# Docking a small helical binder onto a STAS-domain protein

## The target and its site

The target was a putative NTP binding protein from Chromatiaceae that contains a STAS domain, a fold best known from bacterial regulators and sulfate transporters. Nothing here was tested at the bench: the structures are modelled, and every effect on binding is a prediction.

Target sequence: MAQLLELGDGRFRLEGELNLHTVANLARESRRLFPRRRDQATPEPALLELDLAGVTQARSAAVALMLDWLARANSRGSQLRIINWPESMVRIAKFSNLAELLEFPKSPGETGPAGA

The binder was a minibinder of 69 residues, built from three helices.

Starting binder: NSFTEEDKKAKKKAKKEGKKKLKKMEKDPKVSKERIEVLREALEDFEQAEFNEVFYAMLRFLQLLIKQN

Folding the sequences together gives this model.
Amino acid sequence: MAQLLELGDGRFRLEGELNLHTVANLARESRRLFPRRRDQATPEPALLELDLAGVTQARSAAVALMLDWLARANSRGSQLRIINWPESMVRIAKFSNLAELLEFPKSPGETGPAGA
Amino acid sequence: NSFTEEDKKAKKKAKKEGKKKLKKMEKDPKVSKERIEVLREALEDFEQAEFNEVFYAMLRFLQLLIKQN
Repeated sequence: MAQLLELGDGRFRLEGELNLHTVANLARESRRLFPRRRDQATPEPALLELDLAGVTQARSAAVALMLDWLARANSRGSQLRIINWPESMVRIAKFSNLAELLEFPKSPGETGPAGA
Repeated sequence: NSFTEEDKKAKKKAKKEGKKKLKKMEKDPKVSKERIEVLREALEDFEQAEFNEVFYAMLRFLQLLIKQN
């Protein structure tokens, strides 16, 4: 089971297992991240934050969804900042050569989602 | 999103291209087991994907994997 939680102020959290079955459900909920402009009472925030600390397992479909959400945020003039990536998704990104598209830090000392 | 015959053709084409790529990678001793498993897992998910919002995300991801390998 997987859930998209709204924390307020453009902040969201994913919880549960992210696989083909659960990611499809999350994709249907993506309008909570990316509401249609006619459905918005206010302009979309410039920064959206998505916390993955509650993700227990993830398959490649989860990485595919994150890539899609990153691209959608960018196309709308927003930045989606994803934090606390689970190890399984980091491994998929590493072995697919997609770390830059997922905005992972590439070496020690570089600023990442949690920058210092 | 509305789905068309073009989307069905794109799914069929991407499945075929991905399977060809996977077989090629499996025969190449320079390709790590981990890279092979990432593509295999993505193909498994993509084959079972319905035409919904996840479909385009998975199609794009699969196409990137094929290109990167």

The site on the target was mostly helical. One patch was small and greasy, with L20, V23, A24 and A27 next to the charged R28. A second ran from R59 and S60 through A61, V63, A64, L65 and L67 to D68. The third included R91, I92, F95, S96, N97, L98 and L101.

The binder met this surface with helices 2 and 3. On helix 2, E41, E44 and D45 formed salt bridges with the target's R59, while E34 and R35 lay against F95. On helix 3, F61 reached S60, V63, A64, L67 and L98.

Each mutant below was compared with the reference, meaning the best design so far. A mutant became the new reference only if it was predicted to bind better.

## Helix 3 and the turn before it

The first swap was E53P, in the loop leading into helix 3. In the reference, E53 lay against the target's A27 and formed a salt bridge with R72. Proline is rigid and uncharged, so that bridge could not survive.

The E53P mutant bound the target about equally well, probably, and the reference stayed as it was. P53 rested on A24 instead, while the binder's R60 picked up a salt bridge with D68. The lost charge was perhaps worth little at this edge.

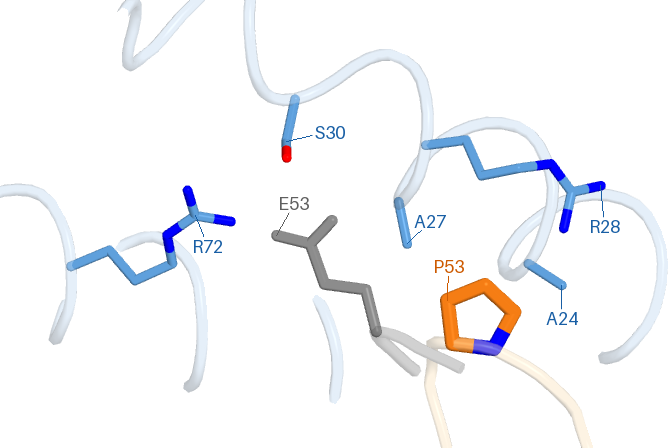
Close-up of E53P, with the old side chain in gray, the new one in orange, and target residues A24, A27, R28, S30 and R72 in blue. Dashes in these pictures mark polar contacts in a single prediction; only those that persist from model to model count as bonds in the text.

Next came F61Y, in the middle of helix 3. F61 was surrounded by the target's S60, V63, A64, L67 and L98. Tyrosine keeps the aromatic ring and adds a hydroxyl.

In this model, F61Y appeared to leave the binder better at binding the target, and it became the reference. Y61 touched the same five residues, so the contacts do not show where the gain came from. A polar group near S60 may have helped.

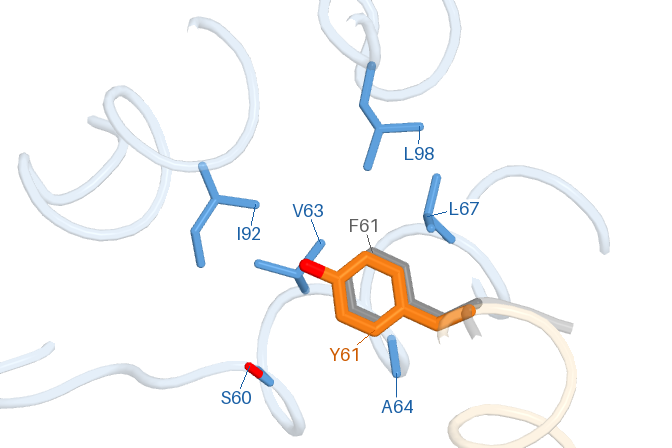
Close-up of F61Y beside target residues S60, V63, A64, L67, I92 and L98.

Q48K changed a residue near the end of helix 2. Q48 only grazed the target's L20, and the swap put a positive charge there.

Q48K was annotated, by prediction, as affinity-preserving, so the reference did not change. K48 touched L20 just as lightly. A side chain with so little contact probably had little to lose.

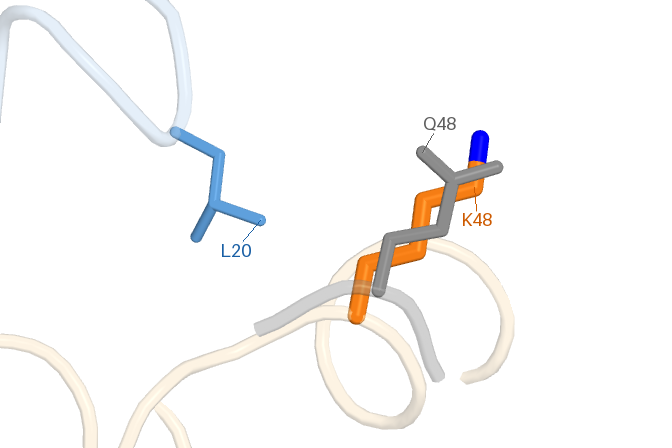
Close-up of Q48K beside target residue L20.

V54S fell at the start of helix 3, where V54 sat against the target's V23. Serine is smaller and more polar than valine.

In comparison to the reference, the binder carrying V54S showed a predicted gain in affinity, and the swap was carried forward. S54 touched both V23 and A24. The smaller side chain may simply have suited a surface lined with alanines, although contacts elsewhere shifted too: the binder's E41 lost a hydrogen bond to the backbone of S60.

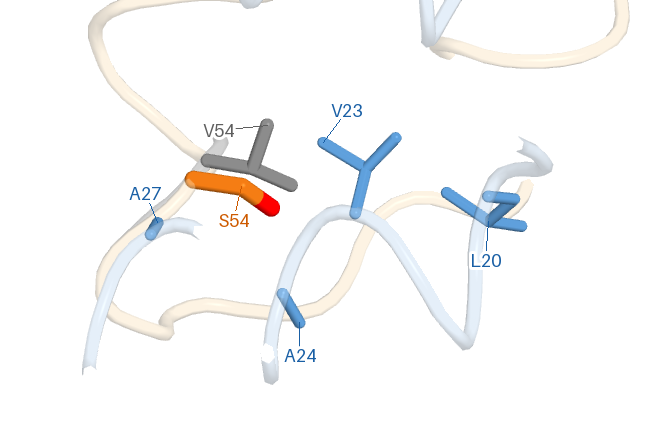
Close-up of V54S beside target residues L20, V23, A24 and A27.

F51D was in the loop between helices 2 and 3. F51 had no steady contact with the target, and the swap replaced a large greasy ring with a small negative charge.

The F51D mutant bound the target much worse, probably, and was dropped. Yet D51 had gained contacts, lying against A24 and forming a salt bridge with R28. The interface therefore does not explain the loss. F51 may have helped hold the binder itself together, a job an acid would do poorly.

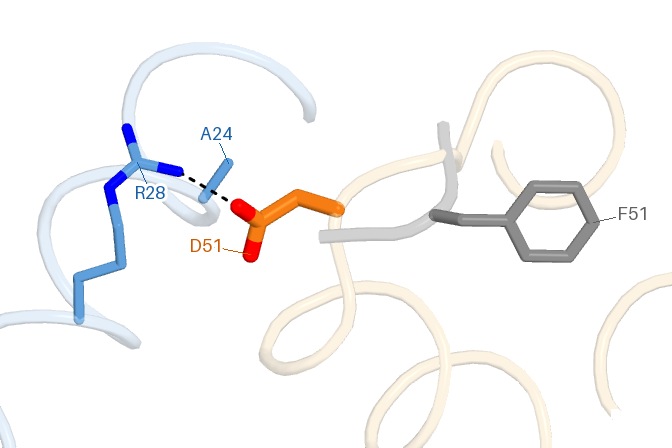
Close-up of F51D beside target residues A24 and R28.

## The chain ends and E41

S2P was near the start of the chain, where S2 had no steady contact with the target.

In this model, S2P appeared to leave the binder no better or worse at binding the target, and the reference stood. P2 made no steady contact either, which fits a position so remote from the site.

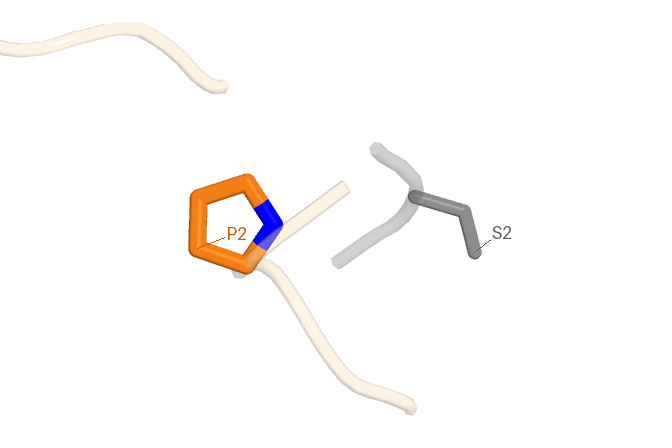
Close-up of S2P, with the old binder laid onto the new pose and no target residue close enough to be drawn.

I66L was near the far end of helix 3. I66 also had no steady contact with the target, and leucine is a greasy residue of the same size.

I66L was annotated as affinity-preserving, again a prediction, and was not carried forward. L66 stayed clear of the target. Elsewhere, Q68 gained a hydrogen bond to the backbone of S96 while R35 lost its contact with F95. So mild a change in greasy shape was probably easy to absorb.

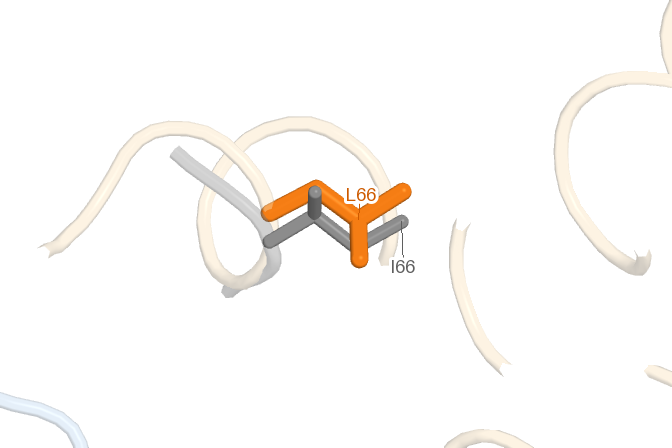
Close-up of I66L, with no target residue close enough to be drawn.

E41Q returned to helix 2. In the current reference, E41 made only light contact with the target's R59, S60 and I92. Glutamine has nearly the same shape but no charge.

In comparison to the reference, the binder carrying E41Q showed no predicted change in affinity, and the reference was kept. Q41 lay more firmly against R59 and S60 and hydrogen-bonded to S60, including its backbone. Those polar contacts may have made up for the missing charge.

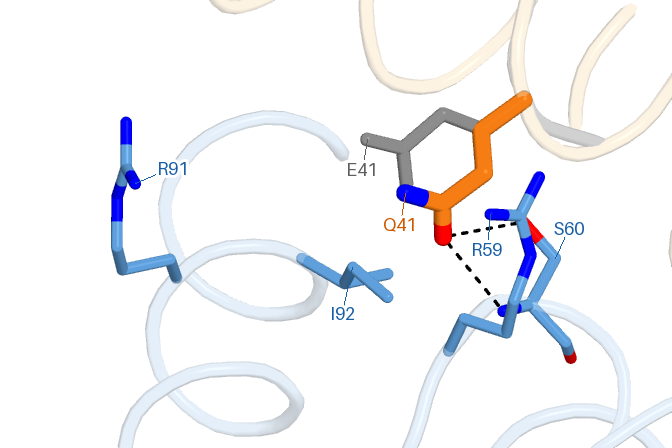
Close-up of E41Q beside target residues R59, S60, R91 and I92.

## Position 61 and its neighbors

The next mutant carried four swaps, E53A/Y61I/L64Y/Q68H. E53 had been lying against A27 and R28, Y61 against S60, V63, A64, L67 and L98, and L64 against L101. Q68 had brushed S96, N97 and L98.

The quadruple mutant bound the target much worse, probably, and was set aside. The model could not place it on the target with any confidence, so its new contacts cannot be read. Losing the ring at 61 and adding one at 64 are both plausible causes, but this mutant cannot separate them.

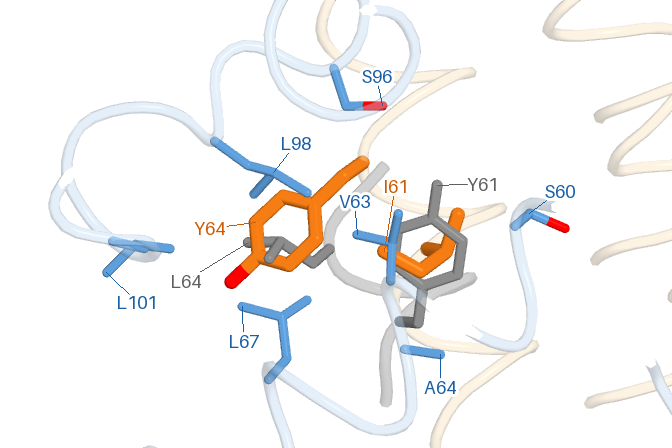
Close-up of Y61I and L64Y beside target residues S60, V63, A64, L67, S96, L98 and L101.

Another set of four followed, E34R/R35A/E41A/A49G. E34 and R35 had both lain against F95, E41 had lightly touched R59, S60 and I92, and A49 had grazed L20.

In this model, the four swaps together appeared to leave the binder far worse at binding the target, and the reference stood. Again there was no trustworthy pose to examine. Two acids were lost and an arginine gained opposite a surface that holds R59 and R91, so charge repulsion may have contributed, though no single swap can be blamed.

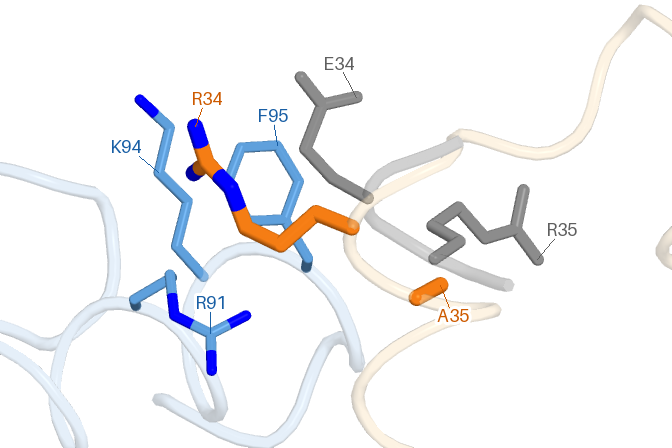
Close-up of E34R and R35A, with the mutant laid onto the earlier design's pose, beside target residues R91, K94 and F95.

Y61N then tested position 61 alone. Y61 still touched S60, V63, A64, L67 and L98, and asparagine is polar, with a much smaller side chain and no ring.

Y61N was annotated as strongly affinity-lowering, by prediction, and was dropped. N61 kept only its contact with A64. The likely reason is plain: asparagine was too small and too polar to replace the ring among these mostly greasy neighbors.

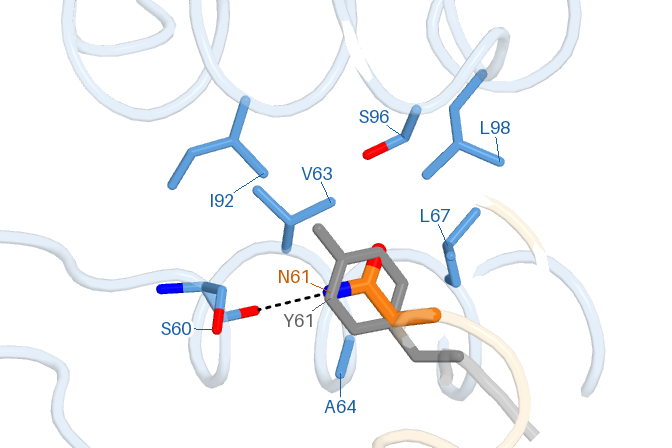
Close-up of Y61N beside target residues S60, V63, A64, L67, I92, S96 and L98.

E53Y went back to the loop before helix 3, where E53 lay against A27 and R28. This swap exchanged an acid for a large aromatic ring.

In comparison to the reference, the binder carrying E53Y showed a predicted loss of affinity, and it was not kept. Y53 touched the same two residues, so the local contacts do not explain the result. E53P had also removed the charge, at no predicted cost, which makes the bulk of the ring the likelier problem.

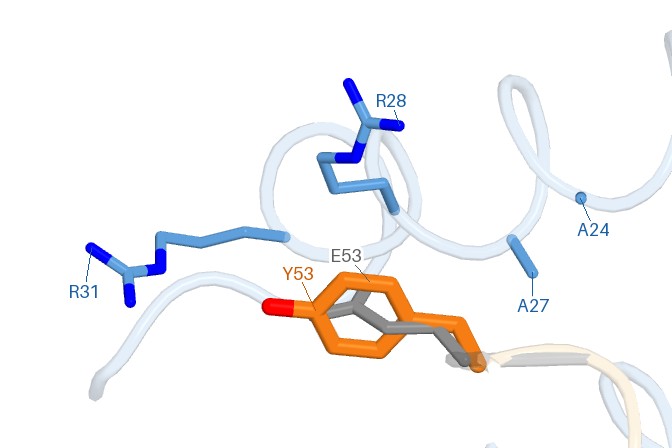
Close-up of E53Y beside target residues A24, A27, R28 and R31.

## The D68 side of helix 3, and helix 2

S2P/E26K/L39F/A57I came as a set. S2, E26 and L39 had no steady contact with the target. A57, on helix 3, lay against D68, and isoleucine offered more greasy surface there.

The quadruple mutant bound the target better, probably, and all four swaps entered the reference. I57 reached A64 and L65 as well as D68, while the other three new residues still made no steady contact. The extra greasy contact at 57 is a reasonable explanation, but A57I was never tried alone. S2P had looked neutral by itself, and E26K and L39F remain unresolved.

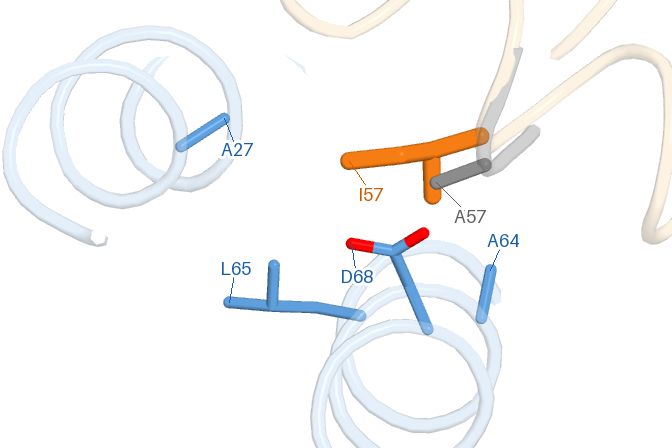
Close-up of A57I beside target residues A27, A64, L65 and D68.

A42Y was on helix 2, where A42 only brushed S60. Tyrosine is far larger.

In this model, A42Y appeared to leave the binder worse at binding the target, and the reference held. Y42 did press against S60, but D45 lost its hydrogen bond to S60 and M58 lost its contact with L20. The big side chain may have crowded a tight spot.

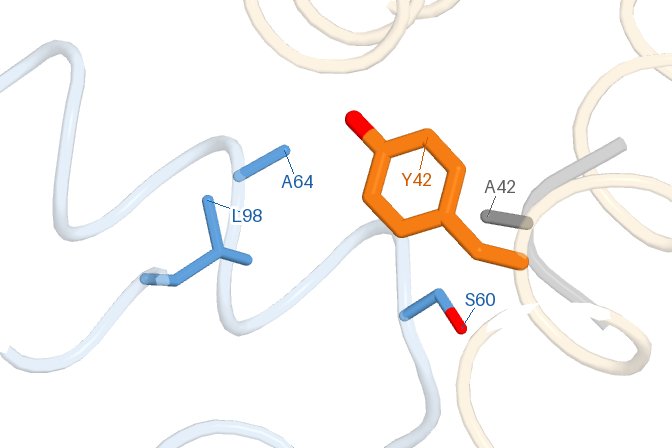
Close-up of A42Y beside target residues S60, A64 and L98.

E34K/E41I/A42P/N52Q combined three swaps on helix 2 with one in the loop after it. E34 lay against F95, E41 formed a salt bridge with R59, A42 brushed S60, and N52 lightly touched A24.

This mutant was annotated as strongly affinity-lowering, also a prediction, and was rejected. No reliable pose came out of it. Proline tends to disrupt a helix, so A42P is one suspect, but two acids were lost as well and the causes cannot be separated.

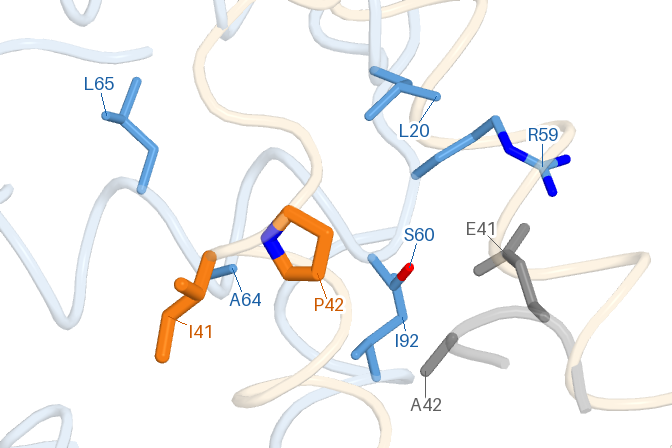
Close-up of E41I and A42P, with the mutant laid onto the earlier design's pose, beside target residues R59, S60, A64, L65, I92 and L20.

E41D kept the negative charge at 41 but shortened the side chain. E41 was still lying against R59 in a salt bridge.

In comparison to the reference, the binder carrying E41D showed no predicted change in affinity, so nothing was carried forward. D41 only grazed S60, and the bridge was gone. As with E41Q, this one salt bridge seemed dispensable.

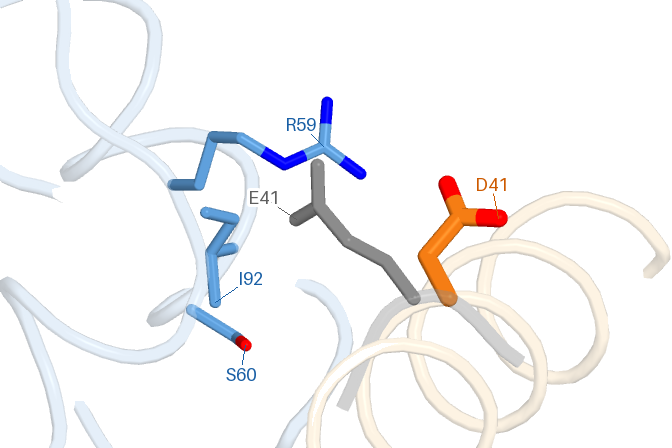
Close-up of E41D beside target residues R59, S60 and I92.

E53G stripped the side chain from position 53, where E53 now lay against R28 and formed a salt bridge with it.

The E53G mutant bound the target about equally well, probably, and the reference was unchanged. G53 lightly touched A24 and A27. Like E53P, it suggested that the charge at 53 added little.

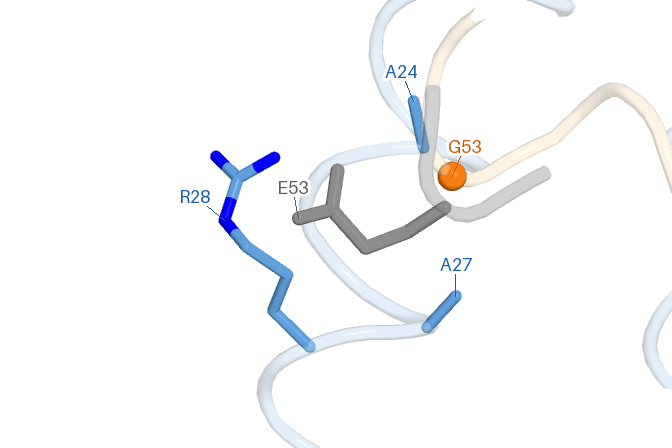
Close-up of E53G beside target residues A24, A27 and R28.

R35M replaced a charged side chain on helix 2 with a greasy one. R35 had only light contact with F95 and N97.

In this model, R35M appeared to leave the binder no better or worse at binding the target, and the reference stayed. M35 lay more firmly against F95, but Q68 lost its hydrogen bond to the backbone of S96. The two changes may have offset each other.

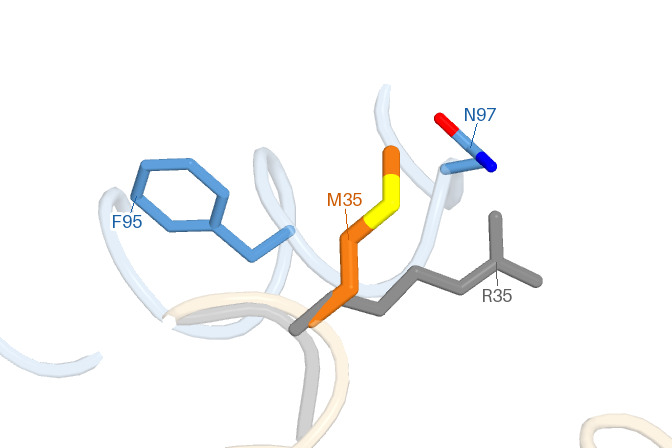
Close-up of R35M beside target residues F95 and N97.

## The assembled interface

The best design overall was therefore the reference set by S2P/E26K/L39F/A57I, which also carried F61Y and V54S. It was predicted to bind far better than the starting binder, and its modelled interface was a confident one.

Final binder: NPFTEEDKKAKKKAKKEGKKKLKKMKKDPKVSKERIEVFREALEDFEQAEFNESFYIMLRYLQLLIKQN

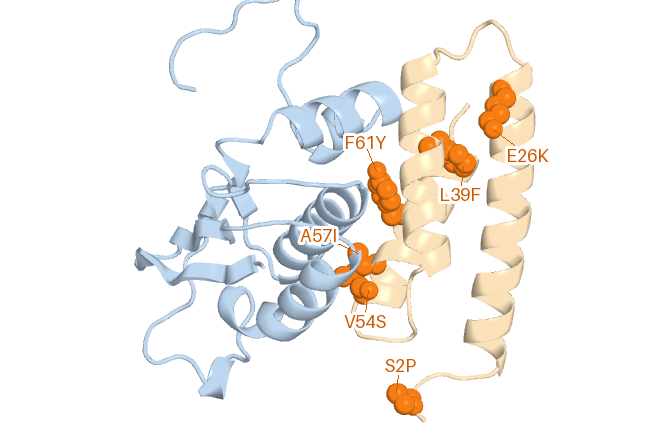
The whole final complex, with the target in pale blue, the binder in pale orange, and the side chains that differ from the start shown as orange spheres.

## What this target wants from a binder

The predictions favor a large aromatic side chain at position 61, set among the target's S60, V63, A64, L67 and L98. Tyrosine was preferred to phenylalanine, and asparagine was very costly. Isoleucine failed too, but only in company with other swaps.

Around that anchor, they favor a small residue at 54, where serine beat valine beside V23 and A24. They also lean toward a greasy, medium-sized residue at 57 facing A64, L65 and D68, though that lesson comes from a combined mutant.

On helix 2, E41, E44 and D45 faced R59 in the final model. Position 41 tolerated glutamine or aspartate, so no single bridge there looked essential. Removing acids from this helix is still best avoided, since both mutants that lost E34 and E41 together fared very badly, albeit with other changes alongside. Position 42 is best left small, and proline there is a risk.

Position 53 accepted proline or glycine but not tyrosine, so bulk is the thing to avoid. F51 deserves protection even though it hardly met the target: replacing it with an acid was among the most damaging single swaps, whatever new contacts it made.